# Side-chain swaps in a nanobody against a Gordonia nucleotidyl transferase domain

The target is a polymerase nucleotidyl transferase domain-containing protein from Gordonia rhizosphera, and the sequence shown may be just one of its domains.

Target: MTRTNFCPATTIDGVDEAQMTVTADTTRLRGALATHADEVAEALSAAGVVHAHLFGSVARGDASADSDIDIYVVFSDTTPGRILMTTGGLTERLRRITNVRVDVVDETLGDPRVLETARKDLIPLESILT

The site spans helices (including Ala41, Leu44, Ser45, Leu115, Arg119, Glu126 and Leu129), strands (Val50 to His53, Tyr72 and Val74) and loops (including Gly48, Val49, Glu107 and Leu122). The binder is a 121-residue nanobody that meets it mainly through CDR1 and CDR3.

Starting binder: EVQLVESGGGTVQPGGSLRLSCEVSGTFLEIYDTGWDRQAPGKQRELVATIKSDGSTEYADSVKGRFAISRDKDKNTVYLEMNNLKPEDTAVYYCDVKREYVLQPGTERSWGQGTQVTVSS

Computed backbone of the complex, before any changes:
């Protein structure tokens, strides 16, 4: 029997199970950002980010132990060479601050397929940091 | 790099209807507050309607019940449905995007070139 590892339901027959709105791994990963909110905000500001959103499993609330924090960013300076270097530096800095895997996708040079998928899940990063 | 292109203006009789469109490129429109302003000859620019990033809407008192703002994420377009148009609605209508900085005070706005709406008999 491999059904679920959630709080016990009062009935199995109806498949009417109470589910957590977010997984424990979602809470852990959002907490990694919130615990270091000042350093995260400073890293974003120093990189010239004007907007930041979470996407993917952490934004949806269905993250697992292997999930990354996925962040969509908009830079004030859209010079392509600058974006490539800044995105890489920001990614590494956020990984050091949070001690978890972080991926950063920028609006301008990001893979259009990744951006199209991310668009469905966007939540403002500020909502997690405050 | 963000560009806004308004269309759908024209001349109509009082009581008529128009639908304005604003196609946004270079960004995802739904992550910002977007909306419409207007400016009549000899008057100050005024806010007409806003759709916020969370989907909530706001209207100037002068247009409530007659105008409806909406957006289509697939077309990256914001619309203004204008019904029961009156001569005082005559103006150039501008689409705008308001970009607030993350975790810092500051606001950046972009506007399109505008589209003329004329309500006359």
């Amino acid at each position: 029997m491999t059904r679920t590892n959630f709080c016990p339901a009062t009935t199995i027959d109806g498949v009417d199970e109470a589910q957590m709105t977010v997984t424990a791994d979602t809470t852990r990963l959002r907490g990694a950002l919130a615990t270091h909110a000042d350093e995260v905000a400073e890293a974003l500001s120093a990189a010239g980010v004007v907007h930041a959103h979470l996407f993917g499993s952490v934004a949806r609330g269905d993250a697992s132990a292997d999930s990354d924090i996925d962040i969509y960013v908009v830079f004030s300076d859209t010079t392509p060479g600058r974006i490539l270097m800044t995105t890489g530096g920001l990614t590494e800095r956020l990984r050091r601050i949070t001690n978890v895997r972080v991926d950063v996708v920028d609006e301008t040079l990001g893979d259009p397929r990744v951006l199209e998928t991310a668009r469905k899940d966007l939540i403002p990063l500020e909502s997690i940091l405050t | 790099e963000v560009q806004l292109v308004e269309s759908g203006g024209g001349t109509v009789q009082p009581g008529g209807s128009l639908r304005l469109s604003c196609e946004v490129s270079g960004t995802f429109l739904e992550i910002y507050d977007t909306g419409w302003d207007r400016q009549a000859p000899g008057k100050q620019r005024e806010l007409v309607a806003t759709i916020k990033s969370d989907g909530s809407t706001e209207y100037a008192d002068s247009v409530k019940g007659r105008f409806a703002i909406s957006r289509d994420k697939d077309k990256n377009t914001v619309y203004l449905e204008m019904n029961n148009l009156k001569p005082e609605d005559t103006a150039v209508y501008y689409c705008d995007v308001k970009r607030e900085y993350v975790l810092q005070p500051g606001t950046e706005r972009s506007w399109g070139q505008g589209t003329q709406v004329t309500v006359s008999s």

Numbering runs sequentially along each chain, without an antibody scheme. All structures and binding outcomes here are computed, not measured. Each trial makes one or more swaps in the reference, the best design so far, and is compared with it.

## Q104L

What does Q104L do in CDR3? Predicted binding is essentially unchanged, so the starting design stays the reference. Neither the binder's Gln104 nor its replacement holds a steady contact with the target.

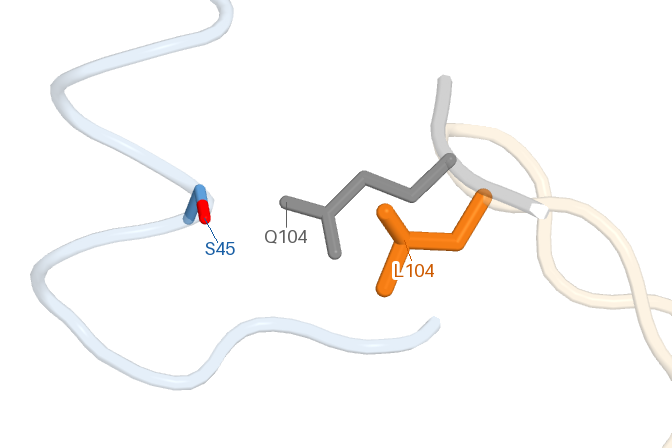
Q104L beside target Ser45, with the old side chain in gray, the new one in orange and the target in blue. Each close-up shows one of several predicted models, with close polar atoms joined by dashes; the text follows the consensus of the predictions, so the two can differ.

## F28L

How does F28L fare in CDR1? The variant is expected to be a much weaker binder. The binder's Phe28 nestles against target Tyr72, Leu115, Arg119 and Leu122, whereas with leucine no reliable binding pose emerges. Leucine is also hydrophobic, so the ring's size and flat face probably matter.

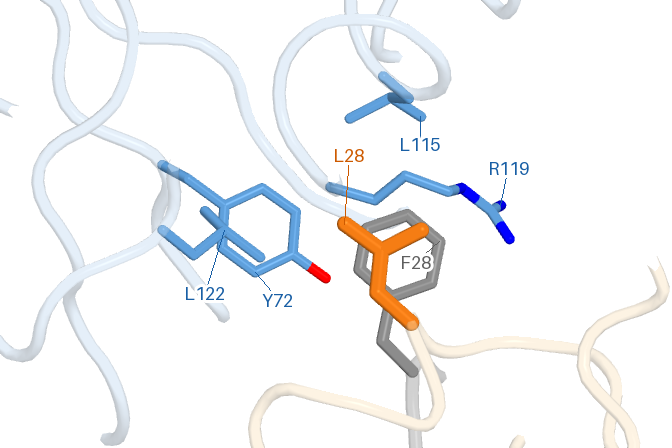
F28L among target Tyr72, Leu115, Arg119 and Leu122.

## T27E

What about T27E, next door? Much weaker binding is expected. The binder's Thr27 hydrogen bonds to target Glu107, while the variant cannot be placed with confidence. Glutamate removes the hydroxyl and brings a like charge near Glu107, and either could hurt.

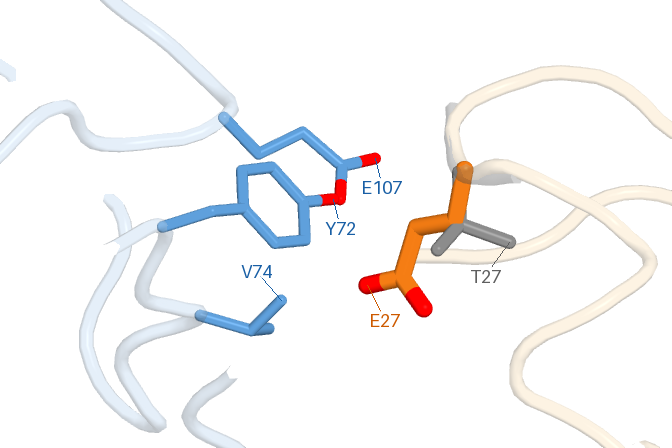
T27E near target Tyr72, Val74 and Glu107.

## T27I+Y32F+L103A

What comes of T27I+Y32F+L103A? This too is expected to be a far weaker binder, with an uncertain pose. The binder loses the hydroxyls of Thr27 and of Tyr32, which rests on target His51. Alanine also shortens binder Leu103, which lies against target Ala41, Glu126 and Leu129. The trial cannot separate these effects.

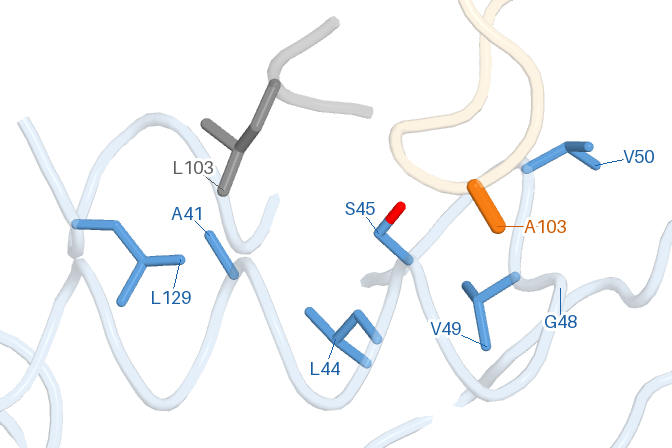
L103A overlaid on the reference pose, near target Ala41, Leu44, Val50 and Leu129.

## T27K+E100F+L103E

How does T27K+E100F+L103E compare? The expectation is a much weaker binder, and no dependable complex forms in the model. Lysine could in principle pair with target Glu107, but glutamate at binder position 103 puts a charge near target Leu129 and Glu126. Binder Glu100 bonds to target His51 through its backbone, which phenylalanine could also do. No single swap can be blamed.

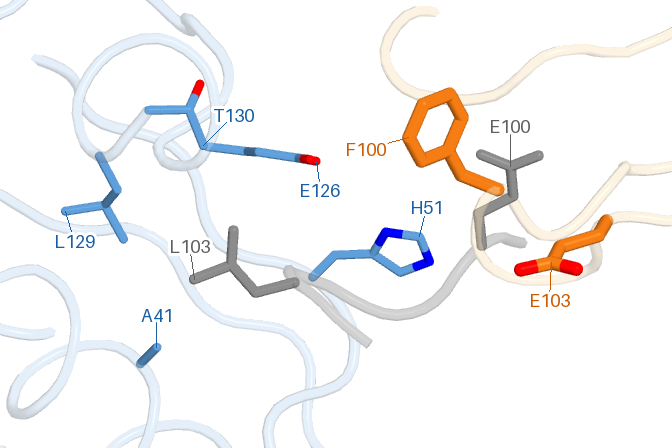
L103E+E100F overlaid on the reference pose, near target Ala41, His51, Glu126 and Leu129.

## Y32L+E100Q+L103H

And Y32L+E100Q+L103H? It is expected to bind far more weakly, with its position on the target unresolved. The binder gives up the ring that meets target His51, loses a charge at 100 and becomes more polar at 103. Any of these may contribute.

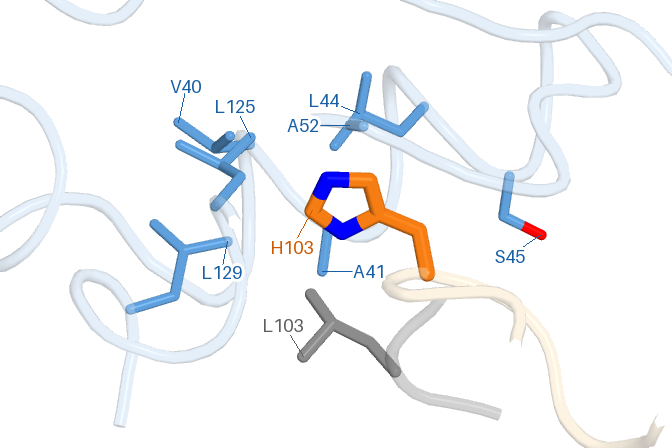
L103H overlaid on the reference pose, near target Ala41, Leu44, Leu125 and Leu129.

## I31W

What happens with I31W in CDR1? A much weaker binder is expected. The binder's Ile31 fits against target His53 and Leu122, but tryptophan yields no trustworthy pose. Its double ring is probably too bulky for that space.

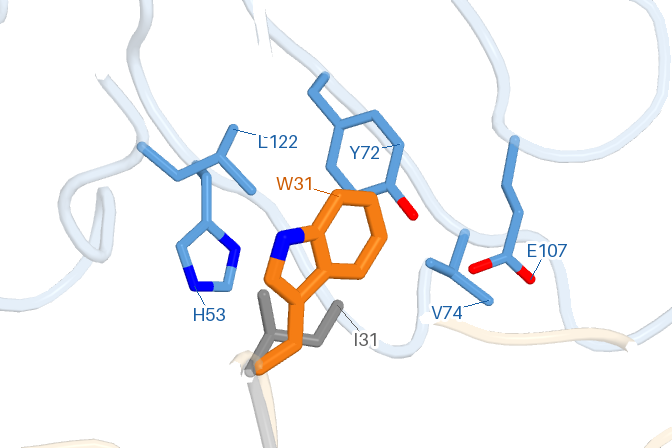
I31W overlaid on the reference pose, near target His53, Tyr72 and Leu122.

## T27S+E30G

Where does T27S+E30G lead? Predicted binding falls sharply, and the pose becomes uncertain. Serine keeps a hydroxyl for target Glu107 but lacks threonine's methyl group. Glycine removes the side chain of binder Glu30, which lies along target Arg119 and forms a salt bridge with it. That loss is a plausible cause, though untested alone.

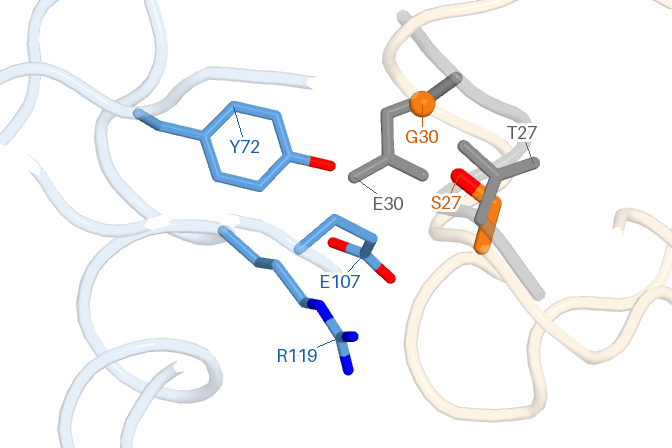
T27S+E30G near target Tyr72, Glu107 and Arg119.

## T27N

How does T27N turn out? It is expected to be a much weaker binder, again without a settled pose. Asparagine can donate a hydrogen bond, so polarity alone seems insufficient. Threonine's short, branched shape may be what positions its hydroxyl toward target Glu107.

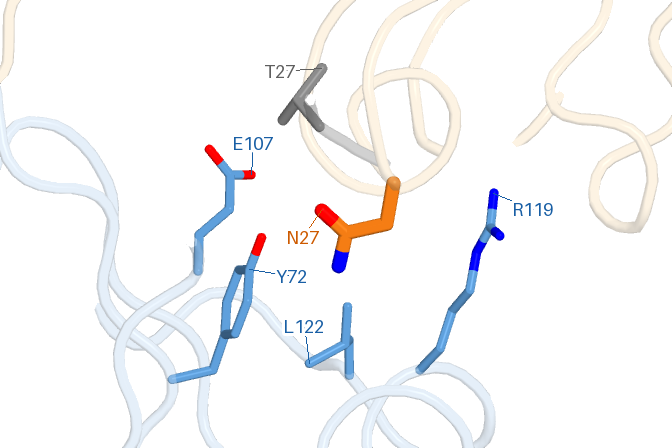
T27N overlaid on the reference pose, near target Tyr72, Glu107 and Arg119.

## I31L

What does I31L change? The variant is expected to be a stronger binder and becomes the reference. Binder Leu31 touches target His53 and Leu122 just as isoleucine does, while binder Val102 loses contact with target His51. These contacts do not explain the gain. Leucine may simply fit better, shifting the branch point without adding tryptophan's bulk.

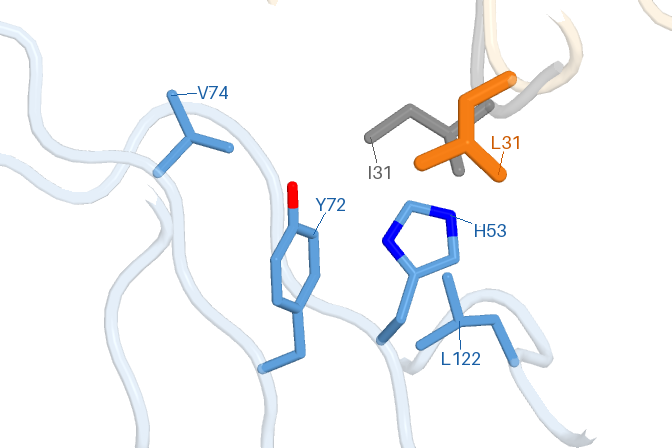
I31L near target His53, Tyr72, Val74 and Leu122.

## G26P+T57I

What is the effect of G26P+T57I? Stronger binding is expected, and both swaps join I31L in the reference. In CDR1, binder Gly26 only grazes target Glu107, whereas proline sits against it and may stiffen the loop. Position 57, in CDR2, has no steady target contact before or after. Elsewhere, binder Leu103 gains contact with target His51, and binder Gln104 hydrogen bonds to the backbone of target Ser45. Neither swap is tested alone, so the credit is shared.

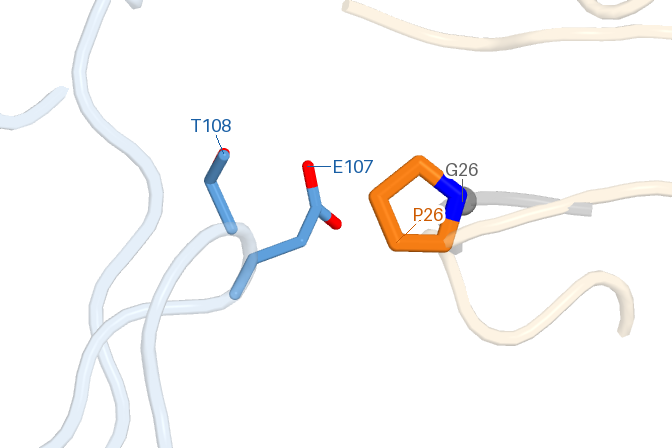
G26P beside target Glu107 and Thr108.

## V102F

How does V102F play out in CDR3? It is expected to be a weaker binder and is set aside. The binder's Val102 now touches target His51 and Glu126 and bonds backbone to backbone with target Val50. Phenylalanine keeps all this and spreads onto target Leu44, Val50, Ala52, Leu125 and Leu129.

Its neighbors shift, however. Binder Leu103 leaves target Leu44 and Val49 for Ala41, and binder Tyr32 moves from target His51 to His53, while binder Arg99 meets His51. The ring may displace useful packing, which would offset its own larger footprint.

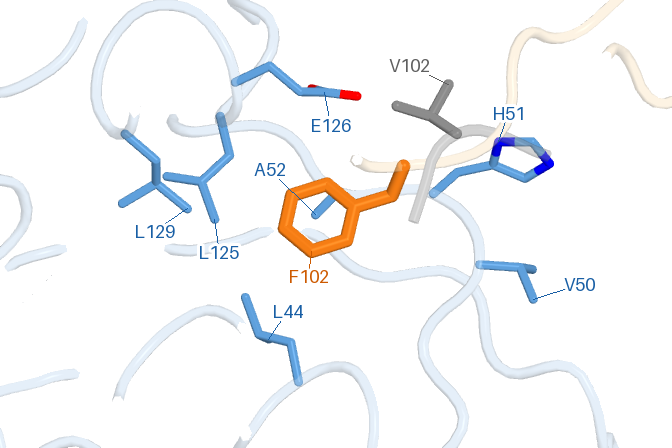
V102F among target Leu44, Val50, His51, Ala52, Leu125, Glu126 and Leu129.

## E30D+Y101R+Q104A

What follows from E30D+Y101R+Q104A? A far weaker binder is expected, with no convincing pose. Aspartate shortens the binder's reach toward target Arg119, arginine replaces the ring lying on target Val50, and alanine removes the amide available to bond with target Ser45. Their separate costs are unknown.

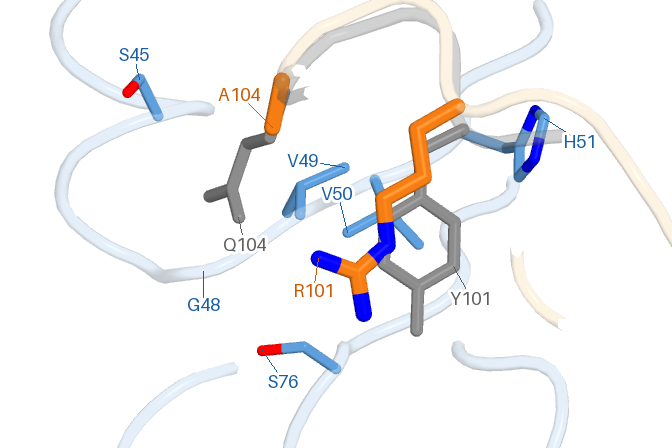
Y101R+Q104A near target Ser45, Gly48, Val50 and His51.

## Y32G

What does Y32G do? Binding is expected to be much weaker, and the model finds no clear placement. Glycine strips away the binder's ring on target His51 and may loosen CDR1. As a lone swap, it suggests that this side chain matters.

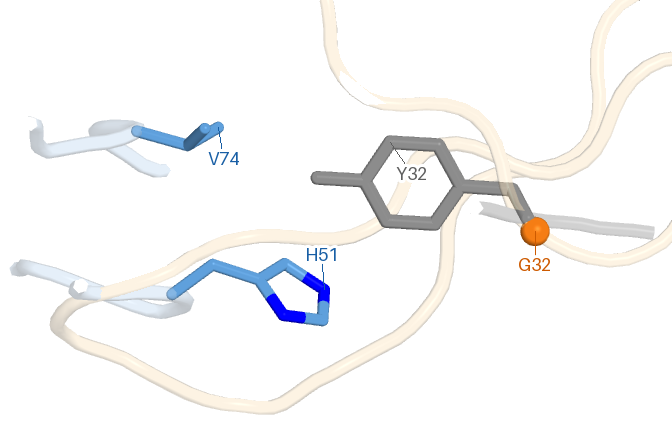
Y32G overlaid on the reference pose, near target His51 and Val74.

## T27P+R99Y+Q104R

How does T27P+R99Y+Q104R fare? The design is expected to be a much weaker binder, with a doubtful pose. In the reference, target Glu107 has a hydrogen bond from binder Thr27 and a salt bridge with binder Arg99, and the swaps remove both partners. Arginine also replaces the glutamine bonded to target Ser45. Leaving Glu107 unpaired is a plausible cause, but is not isolated.

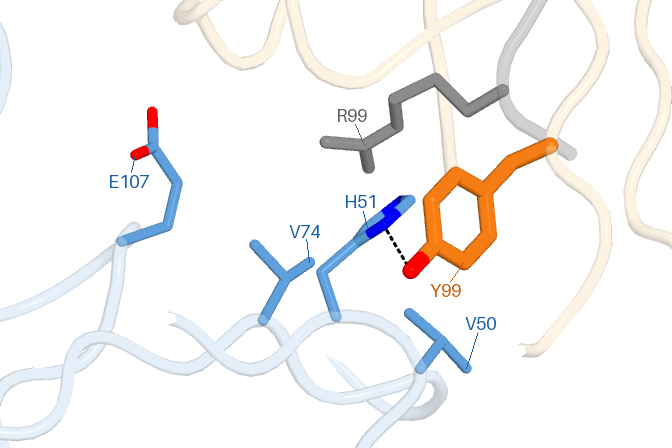
R99Y near target Val50, His51, Val74 and Glu107.

## L29I+L103Y+Q104L

What results from L29I+L103Y+Q104L? This is expected to be a stronger binder, and all three swaps enter the reference. Binder position 29, in CDR1, only brushes target Arg119 either way.

Binder Leu103 lies against target Leu44, Val49, Val50 and His51. Tyrosine gives up Val50, including a backbone hydrogen bond, but keeps the others and adds Ala41, Ala52 and Leu129. It also hydrogen bonds to target Glu126, including that residue's backbone, and through its own backbone to target Ser45. A ring with a polar tip seems suited to this hydrophobic patch edged by an acid.

Binder Leu104 trades glutamine's hydrogen bond for packing on target Ser45, Gly48 and Val50. Q104L alone makes no predicted difference in the starting design, so its role may depend on its neighbors. The gain belongs to the combination.

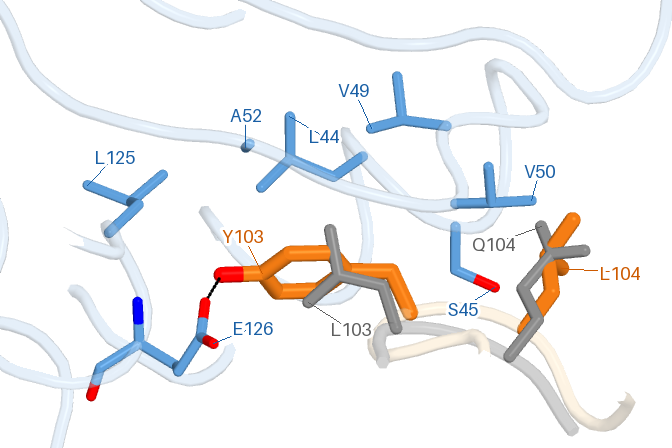
L103Y+Q104L near target Leu44, Ser45, Val49, Val50, Ala52, Leu125 and Glu126.

## The best design

The best design carries G26P+L29I+I31L+T57I+L103Y+Q104L. It is expected to be a much stronger binder than the start, and its interface is modelled with confidence.

Final binder: EVQLVESGGGTVQPGGSLRLSCEVSPTFIELYDTGWDRQAPGKQRELVATIKSDGSIEYADSVKGRFAISRDKDKNTVYLEMNNLKPEDTAVYYCDVKREYVYLPGTERSWGQGTQVTVSS

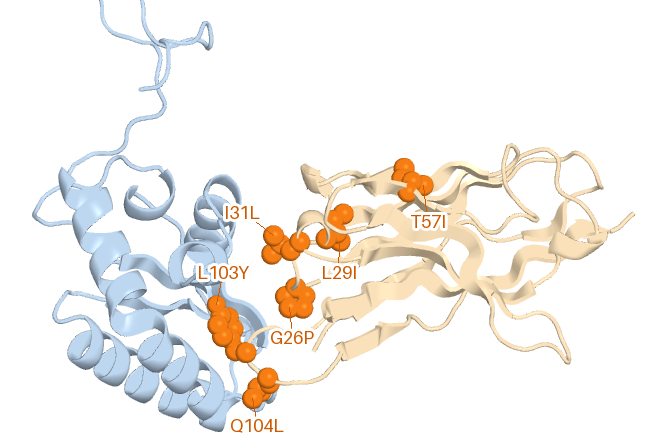
The final complex, with the target in pale blue, the binder in pale orange and the changed side chains as orange spheres.

## What does this target want from a binder?

In CDR1, the predictions favor Thr27 bonded to target Glu107, aromatic Phe28 against target Tyr72, Leu115, Arg119 and Leu122, medium-sized Leu31 against target His53 and Leu122, and Tyr32 on target His51. The favored design also matches charges, pairing binder Glu30 with target Arg119 and binder Arg99 with target Glu107. Binder Pro26 packs on Glu107, and framework Lys73 and Asn76 hydrogen bond to Arg119.

In CDR3, they favor backbone hydrogen bonds from binder Glu100 and compact Val102 to the target's Val50–His51 strand, with Tyr101 resting on Val50. Aromatic Tyr103 and hydrophobic Leu104 cover the adjoining helices and loop, though their support comes from a combined trial.

The predictions disfavor replacing binder Thr27, shrinking Phe28, stripping Tyr32, and placing bulky rings at 31 or 102. Combinations with alanine, glutamate or histidine at 103, or with Glu30 or Arg99 replaced, also fare poorly, although those swaps are never tested alone.